# Side-chain requirements of a minibinder for an Mth938-like domain

A helical tryptophan, surrounded by nonpolar and acidic side chains, was the most distinctive residue of the site examined here. The target was an Mth938-like domain-containing protein from an unclassified Kangiella, possibly represented by a single domain, and the binder was an 81-residue minibinder. All structures were modelled, and every binding outcome is a prediction from those models, not a measurement.

Target sequence: MNSYDNSKIIINGVSYSEPIAINGEKIITNSAIPAIKDMSIKDLKSLGFSDYEVVLLGTGNTLEFPDWELVEEAQCLGTPLEIMNTGAACRTFAILAGEGRKVLAILQP

Starting binder: SNHYGITRLLLGAEGDLEPSFTRAAAETSDPLLRERAELFARNAGRLQPHFDAFKRARGSAEKKEAFRRLPVPAIEIADEN

Predicted structure:
Amino acid sequence: MNSYDNSKIIINGVSYSEPIAINGEKIITNSAIPAIKDMSIKDLKSLGFSDYEVVLLGTGNTLEFPDWELVEEAQCLGTPLEIMNTGAACRTFAILAGEGRKVLAILQP
Amino acid sequence: SNHYGITRLLLGAEGDLEPSFTRAAAETSDPLLRERAELFARNAGRLQPHFDAFKRARGSAEKKEAFRRLPVPAIEIADEN
Repeated sequence: MNSYDNSKIIINGVSYSEPIAINGEKIITNSAIPAIKDMSIKDLKSLGFSDYEVVLLGTGNTLEFPDWELVEEAQCLGTPLEIMNTGAACRTFAILAGEGRKVLAILQP
Repeated sequence: SNHYGITRLLLGAEGDLEPSFTRAAAETSDPLLRERAELFARNAGRLQPHFDAFKRARGSAEKKEAFRRLPVPAIEIADEN
């Protein structure tokens, strides 16, 4: 079960205090994930974002927006970027992945 | 609060939000997006001024501000009651 508590992301009982990305199969730990304000389309591409139906961007305890140009560019390239706090991202991911849908979650602690 | 759908729906909307969101709900195969589009269509009057500000915005900072002011938490609370 994936959850978010005390600025920690919990995946199958393992706690993460650093940003992570997950899909329905695994935790993607081989890419550096920048802070929201520094995120670029290159970062999304390195995570293979265009292979997914949607990207959930969990921004930590509170809602924080990346540059709007990133949001527009991701959607223009065919994969919408949905921005929410990390707790909401974890809950939404569980719903979409549980339905067998191809979702990428990029989660800030 | 869960902002799922609002980014995509705002980027796809033109003019009046209620008919735009109603159309998006009818056209999507995503049941979560449909539910969110219907919620936002029911509350379009509360969203419309913020959408108008979003469309008038000249850059990223202004767009973020307009988006941040969307009353999504208040809409979710009211709809649950």

The starting binder met the target in two regions. Its N-terminal loop lay against target E82, T92 and L96, with binder D30 and L32 nearby. Binder L11 and side chains from the third and fourth helices gathered around the tryptophan, target W68, and the neighbouring F65. Each variant was made from, and compared with, the best design so far, called the template. Edits always refer to binder positions.

## 1. Y4L

Binder Y4, in the N-terminal loop, packed against target T92 and L96. Carrying Y4L, the binder formed a predicted interaction far weaker than the template's. No reliable pose emerged. Leucine is hydrophobic but lacks the reach, flat ring and hydroxyl of tyrosine, any of which may have mattered.

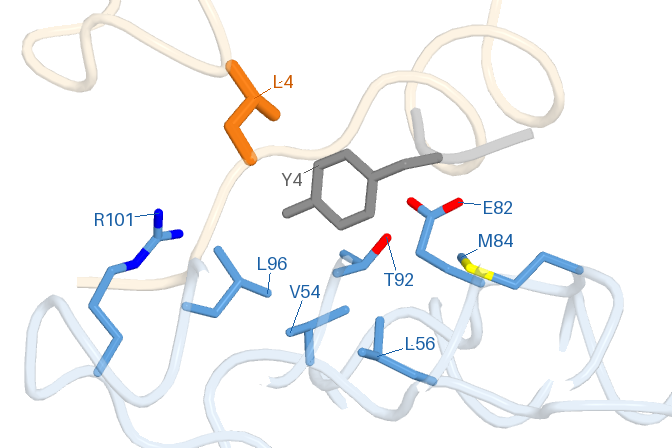
Y4L near target T92, L96 and R101, with the old side chain in gray, the new one in orange and target residues in blue. In every panel, a dashed line is a polar contact in that particular model; some don't hold up in repeat predictions, and the text doesn't count them.

## 2. F67W

Binder F67, on the fourth helix, rested against target F65 and W68. Against the template, F67W likely lost on binding. The tryptophan kept both partners, reached target D67 and hydrogen-bonded to the backbone of P66. However, the pose shifted, and binder K64 left target D67 while other contacts formed. The larger ring may have fitted only by displacing the binder.

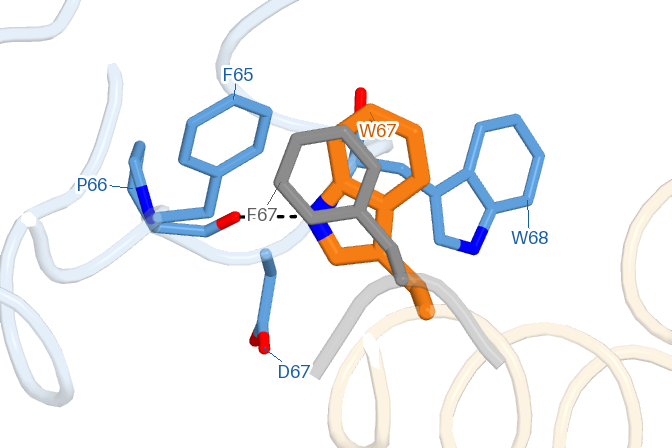
F67W with target F65, P66, D67 and W68.

## 3. T7N

Binder T7, in the first helix, lightly brushed target W68, V71 and the stretch from L81 to I83. In this model, T7N appeared to leave the binder much worse at binding. The variant had no dependable placement. An amide is longer and more polar than threonine's side chain, and may have suited this partly nonpolar space poorly.

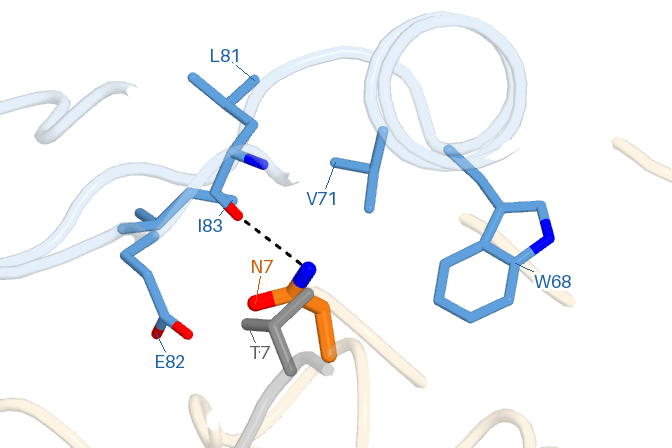
T7N with target W68, V71, L81, E82 and I83.

## 4. H3L/L11E

Binder H3 grazed target E82 and M84 from the N-terminal loop, while L11 in the first helix packed on target W68. With H3L/L11E, the computed interaction was much weaker than the template's. The binder found no convincing pose. A carboxylate beside the tryptophan and the acidic target E72 was a plausible cause, although the edits were not separated.

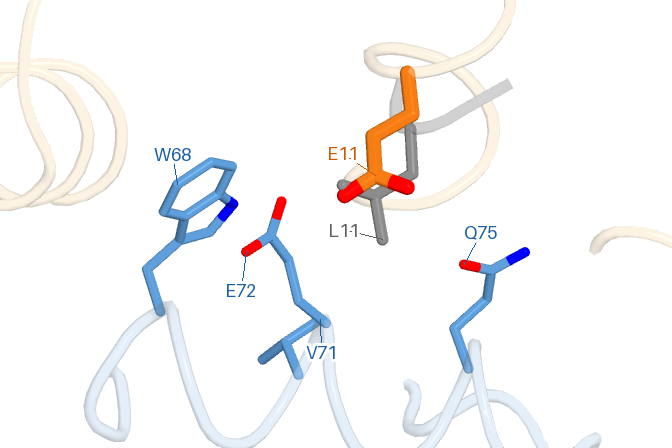
L11E with target W68, V71, E72 and Q75.

## 5. G5F/F67L

The backbone of binder G5, in the N-terminal loop, hydrogen-bonded to target E82, and F67 lay against target F65 and W68. G5F/F67L was predicted to lose heavily to the template. The complex could not be modelled with confidence. Phenylalanine may have crowded the loop, or leucine may have filled the aromatic site less well.

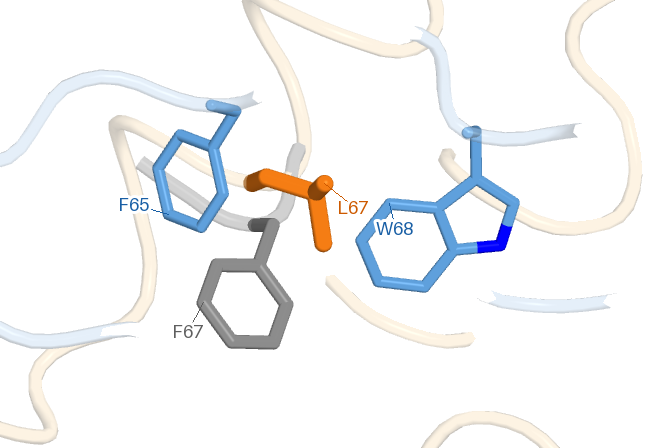
F67L with target F65 and W68.

## 6. F67N/R68T

These edits replaced neighbours on the binder's fourth helix, both of which touched target F65, with F67 also meeting W68. In this model, F67N/R68T appeared to leave the binder about as good at binding as before. Neither new residue held a steady contact, and the binder adopted a different pose. The tie therefore said little about their value in the original arrangement, and the template was retained.

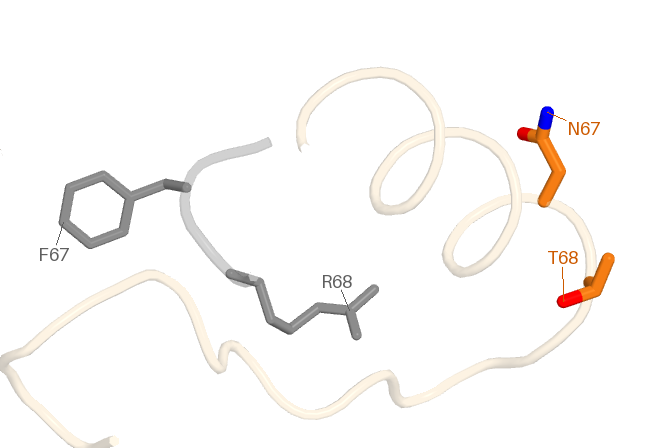
F67N/R68T, with no target residue close enough to be drawn.

## 7. Y4I

This edit again replaced the binder tyrosine lying on target T92 and L96. Carrying Y4I, the binder formed a weaker predicted interaction than the template did. Isoleucine made no lasting contact, and the pose shifted, bringing binder V72 onto target L63. Together with Y4L, this suggested that a shorter aliphatic side chain could not stand in for the ring.

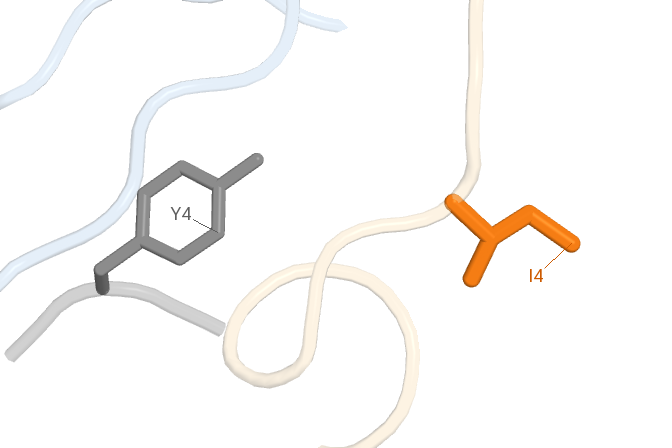
Y4I, with no target residue within drawing range.

## 8. T7S

Binder T7 sat at the margin of contact with target W68, V71, L81, E82 and I83. Against the template, T7S likely lost on binding by a wide margin. No trustworthy pose was obtained. Serine keeps the hydroxyl but drops a methyl group, so this template may have depended on a little nonpolar bulk near target V71 and I83.

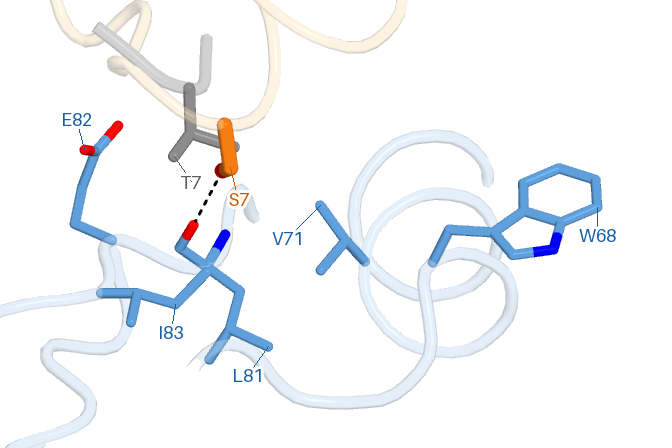
T7S with target W68, V71, L81, E82 and I83.

## 9. S60R

Binder S60, on the fourth helix, hydrogen-bonded to the backbone of target W68. In the model, S60R appeared to make the binder worse at binding. Arginine formed a salt bridge with target E69 in place of that bond. An exposed ion pair on a flexible side chain was perhaps worth less than a short bond to the backbone.

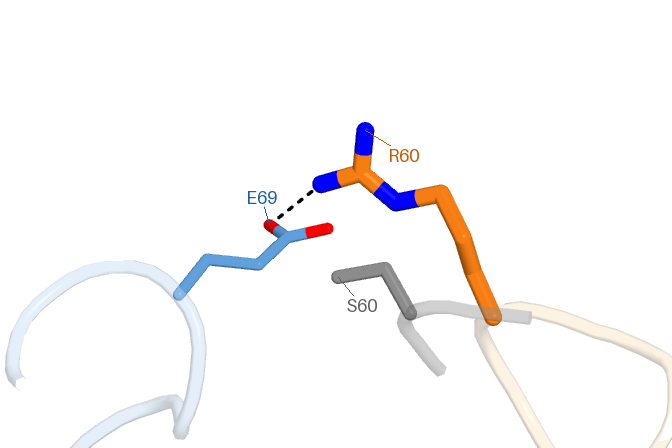
S60R with target E69.

## 10. R8K/L32K

Binder R8, in the first helix, skimmed target Q75, P80 and E82, and L32, in the third, packed on target L96. With R8K/L32K, the modelled interaction was far weaker than the template's. The binder's position was left uncertain. Placing a charge against target L96 could have been costly, as could losing arginine's broad hydrogen-bonding group, but the pair did not distinguish these explanations.

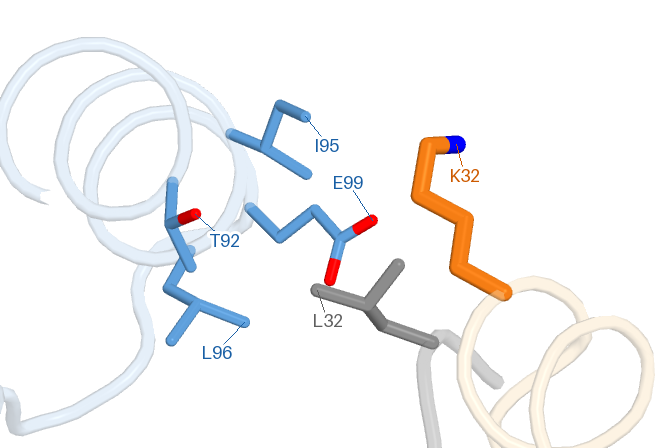
L32K with target T92, I95, L96 and E99.

## 11. L11V/D30P

Binder L11 packed on target W68, while the loop residue D30 formed a salt bridge with target R101 close to the like-charged E53. L11V/D30P was expected to lose to the template on binding. In a shifted pose, valine touched target W68, V71 and E72, whereas proline only brushed L96, E99 and R101. The added packing may not have repaid the lost salt bridge, though neither edit was tested alone.

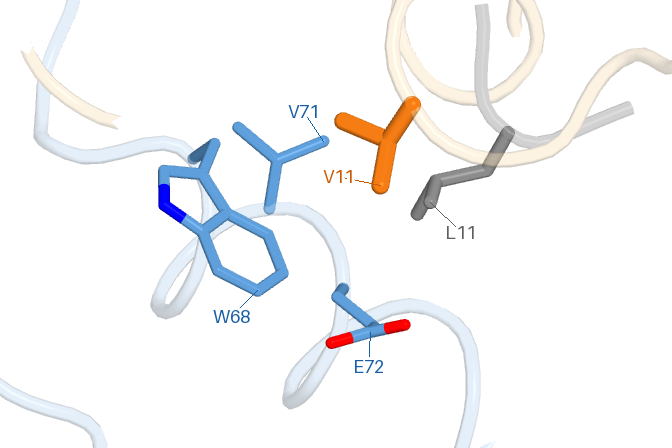
L11V with target W68, V71 and E72.

## 12. D30N

This edit removed the charge from binder D30, which lay between an attractive target R101 and a repulsive E53. In this model, D30N appeared to leave the binder far worse at binding. No credible pose remained. Because asparagine nearly preserves aspartate's shape, the attraction to R101 probably outweighed the repulsion from E53.

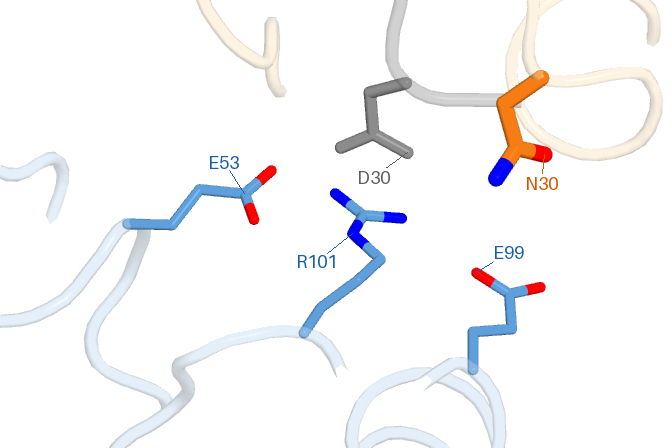
D30N with target E53, E99 and R101.

## 13. G5N

Binder G5 contacted target E82 through a backbone hydrogen bond. Carrying G5N, the binder formed a much weaker computed interaction than the template did. It could not be placed reliably. As with the variant containing G5F, the loop may have lacked room for a side chain or needed glycine's backbone freedom.

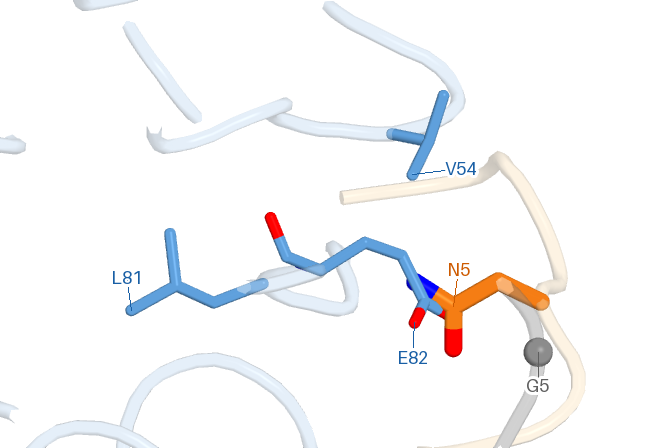
G5N with target V54, L81 and E82.

## 14. N2R

Binder N2, near the start of the chain, made only glancing contact with target T92. Against the template, N2R likely lost on binding. Arginine found no steady partner, although binder K64 gained a hydrogen bond to the backbone of target F65. These small changes did not explain the loss.

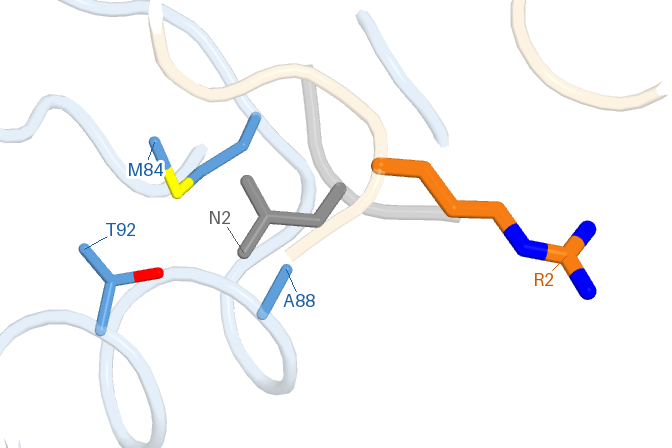
N2R with target M84, A88 and T92.

## 15. R8M

Binder R8 lay in slight contact with target Q75, P80 and E82. In the model, R8M appeared to make the binder much worse at binding. The prediction did not settle on a pose. Methionine is long but neutral, and since the variant containing R8K also fared badly, the guanidinium group itself may have been useful near target E82.

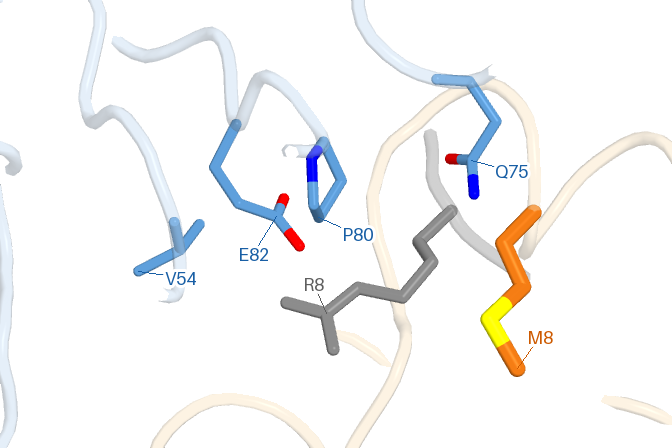
R8M with target V54, Q75, P80 and E82.

## 16. N2H

This edit returned to binder N2 and its marginal contact with target T92. With N2H, the predicted interaction was stronger than the template's, and the variant became the new template. Histidine itself only grazed target E53 and R101, but binder F67 gained packing on target V71, and binder I77 on target L63. The benefit may have been indirect, as the histidine's own contacts did not account for it.

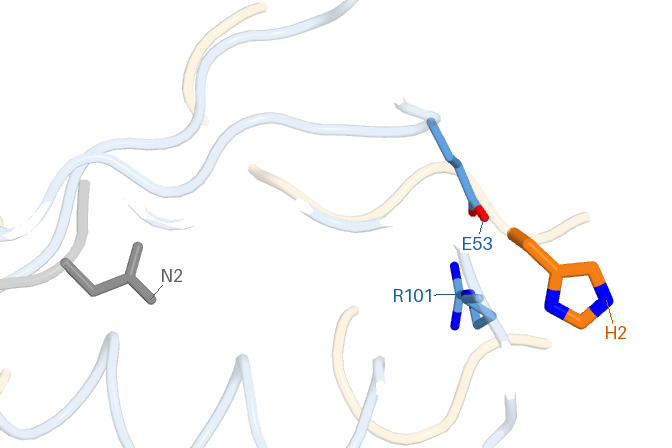
N2H with target E53 and R101.

## 17. K63M/V72I

On the fourth helix of the N2H template, binder K63 packed on target W68 and binder V72 on target F65. Against this template, K63M/V72I was predicted to lose heavily. Both new residues kept those partners, but binder T7 lost its packing on target I83, and binder L11 lost target V71 and E72. The altered side chains may have eased the first helix away from the surface.

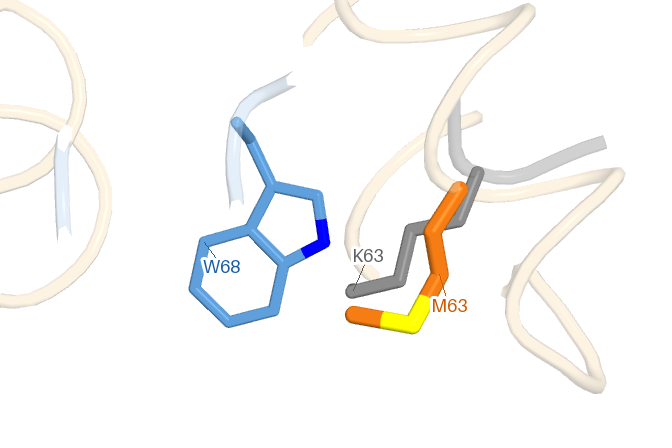
K63M with target W68.

## 18. T7S/P71Y

In the N2H template, binder T7 packed on target F65, V71 and I83 and hydrogen-bonded to E82, while binder P71, in the fourth helix, had no steady contact. In this model, T7S/P71Y appeared to leave the binder far better at binding, and both edits were carried forward.

Binder Y71 packed on target F65 and I83 and hydrogen-bonded to the I83 backbone. Binder S7 bonded to the backbone of target L81 and kept a backbone bond to E82. The pose shifted, bringing binder H2 onto target T92 and I95 and binder S1 into a backbone bond with target R91. In exchange, binder L11 left target V71 and E72, and binder R36 lost a salt bridge to target E82.

Tyrosine may have taken over the nonpolar surface that threonine had covered, which would explain why serine was accepted here but not in variant 8. However, P71Y was never tested alone and the templates differed, so the gain belonged to the pair.

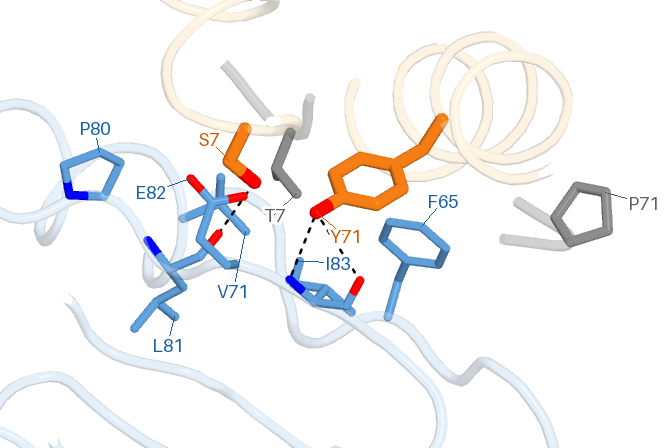
T7S/P71Y with target F65, V71, P80, L81, E82 and I83.

## 19. Y4P/K64E

Binder Y4 now packed on target V54, L96 and R101 and hydrogen-bonded to R101. Binder K64, on the fourth helix, packed on target F65 and P66, bonded to the F65 backbone and formed a salt bridge with D67. Carrying Y4P/K64E, the binder formed a weaker predicted interaction than the template did. Proline touched only target T92. Glutamate packed on target W68 and bonded to its backbone, but lay near the like charges of D67 and E69. Both the missing ring and the charge reversal could have contributed.

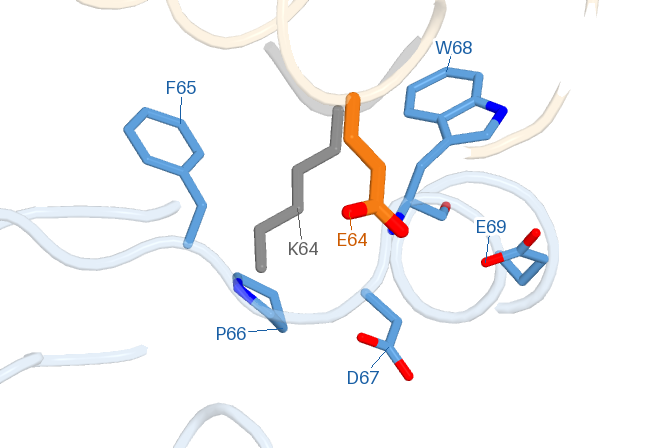
K64E with target F65, P66, D67, W68 and E69.

## The final design and what the target favored

The best design was variant 18, carrying N2H/T7S/P71Y. It had a confidently modelled interface and was predicted to bind far better than the starting binder.

Final binder: SHHYGISRLLLGAEGDLEPSFTRAAAETSDPLLRERAELFARNAGRLQPHFDAFKRARGSAEKKEAFRRLYVPAIEIADEN

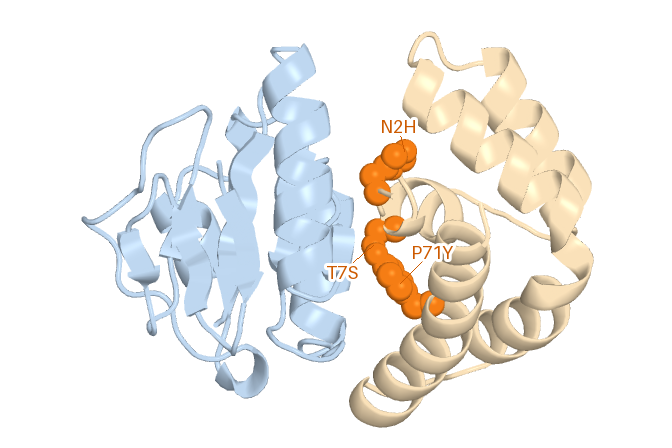
The final complex, with the target in pale blue, the binder in pale orange and side chains that differ from the start as orange spheres.

Around target F65, W68 and I83, the predictions favored aromatic and nonpolar packing. Binder L11, F54, F67 and the aliphatic part of K63 covered W68, while binder Y71 spanned F65 and I83. Tryptophan at binder position 67 was disfavored. Along the acidic edge formed by target D67 and E69, the best design kept lysine at binder position 64 and a small hydrogen-bonding serine at 60.

Around target E82, the models favored close backbone bonding from binder residues 6 to 8, with glycine at 5 and arginine at 8. Position 7 suited a small hydroxyl side chain, with serine succeeding only alongside H2 and Y71. Toward target T92, L96 and R101, they favored histidine at binder position 2, tyrosine at 4 and a negative charge at 30.

The predictions argued against an aliphatic residue at binder position 4, a side chain at 5 and a neutral residue at 30. Less certainly, because the edits came in pairs, they also argued against charge at binder positions 11 and 32 and an acid at 64.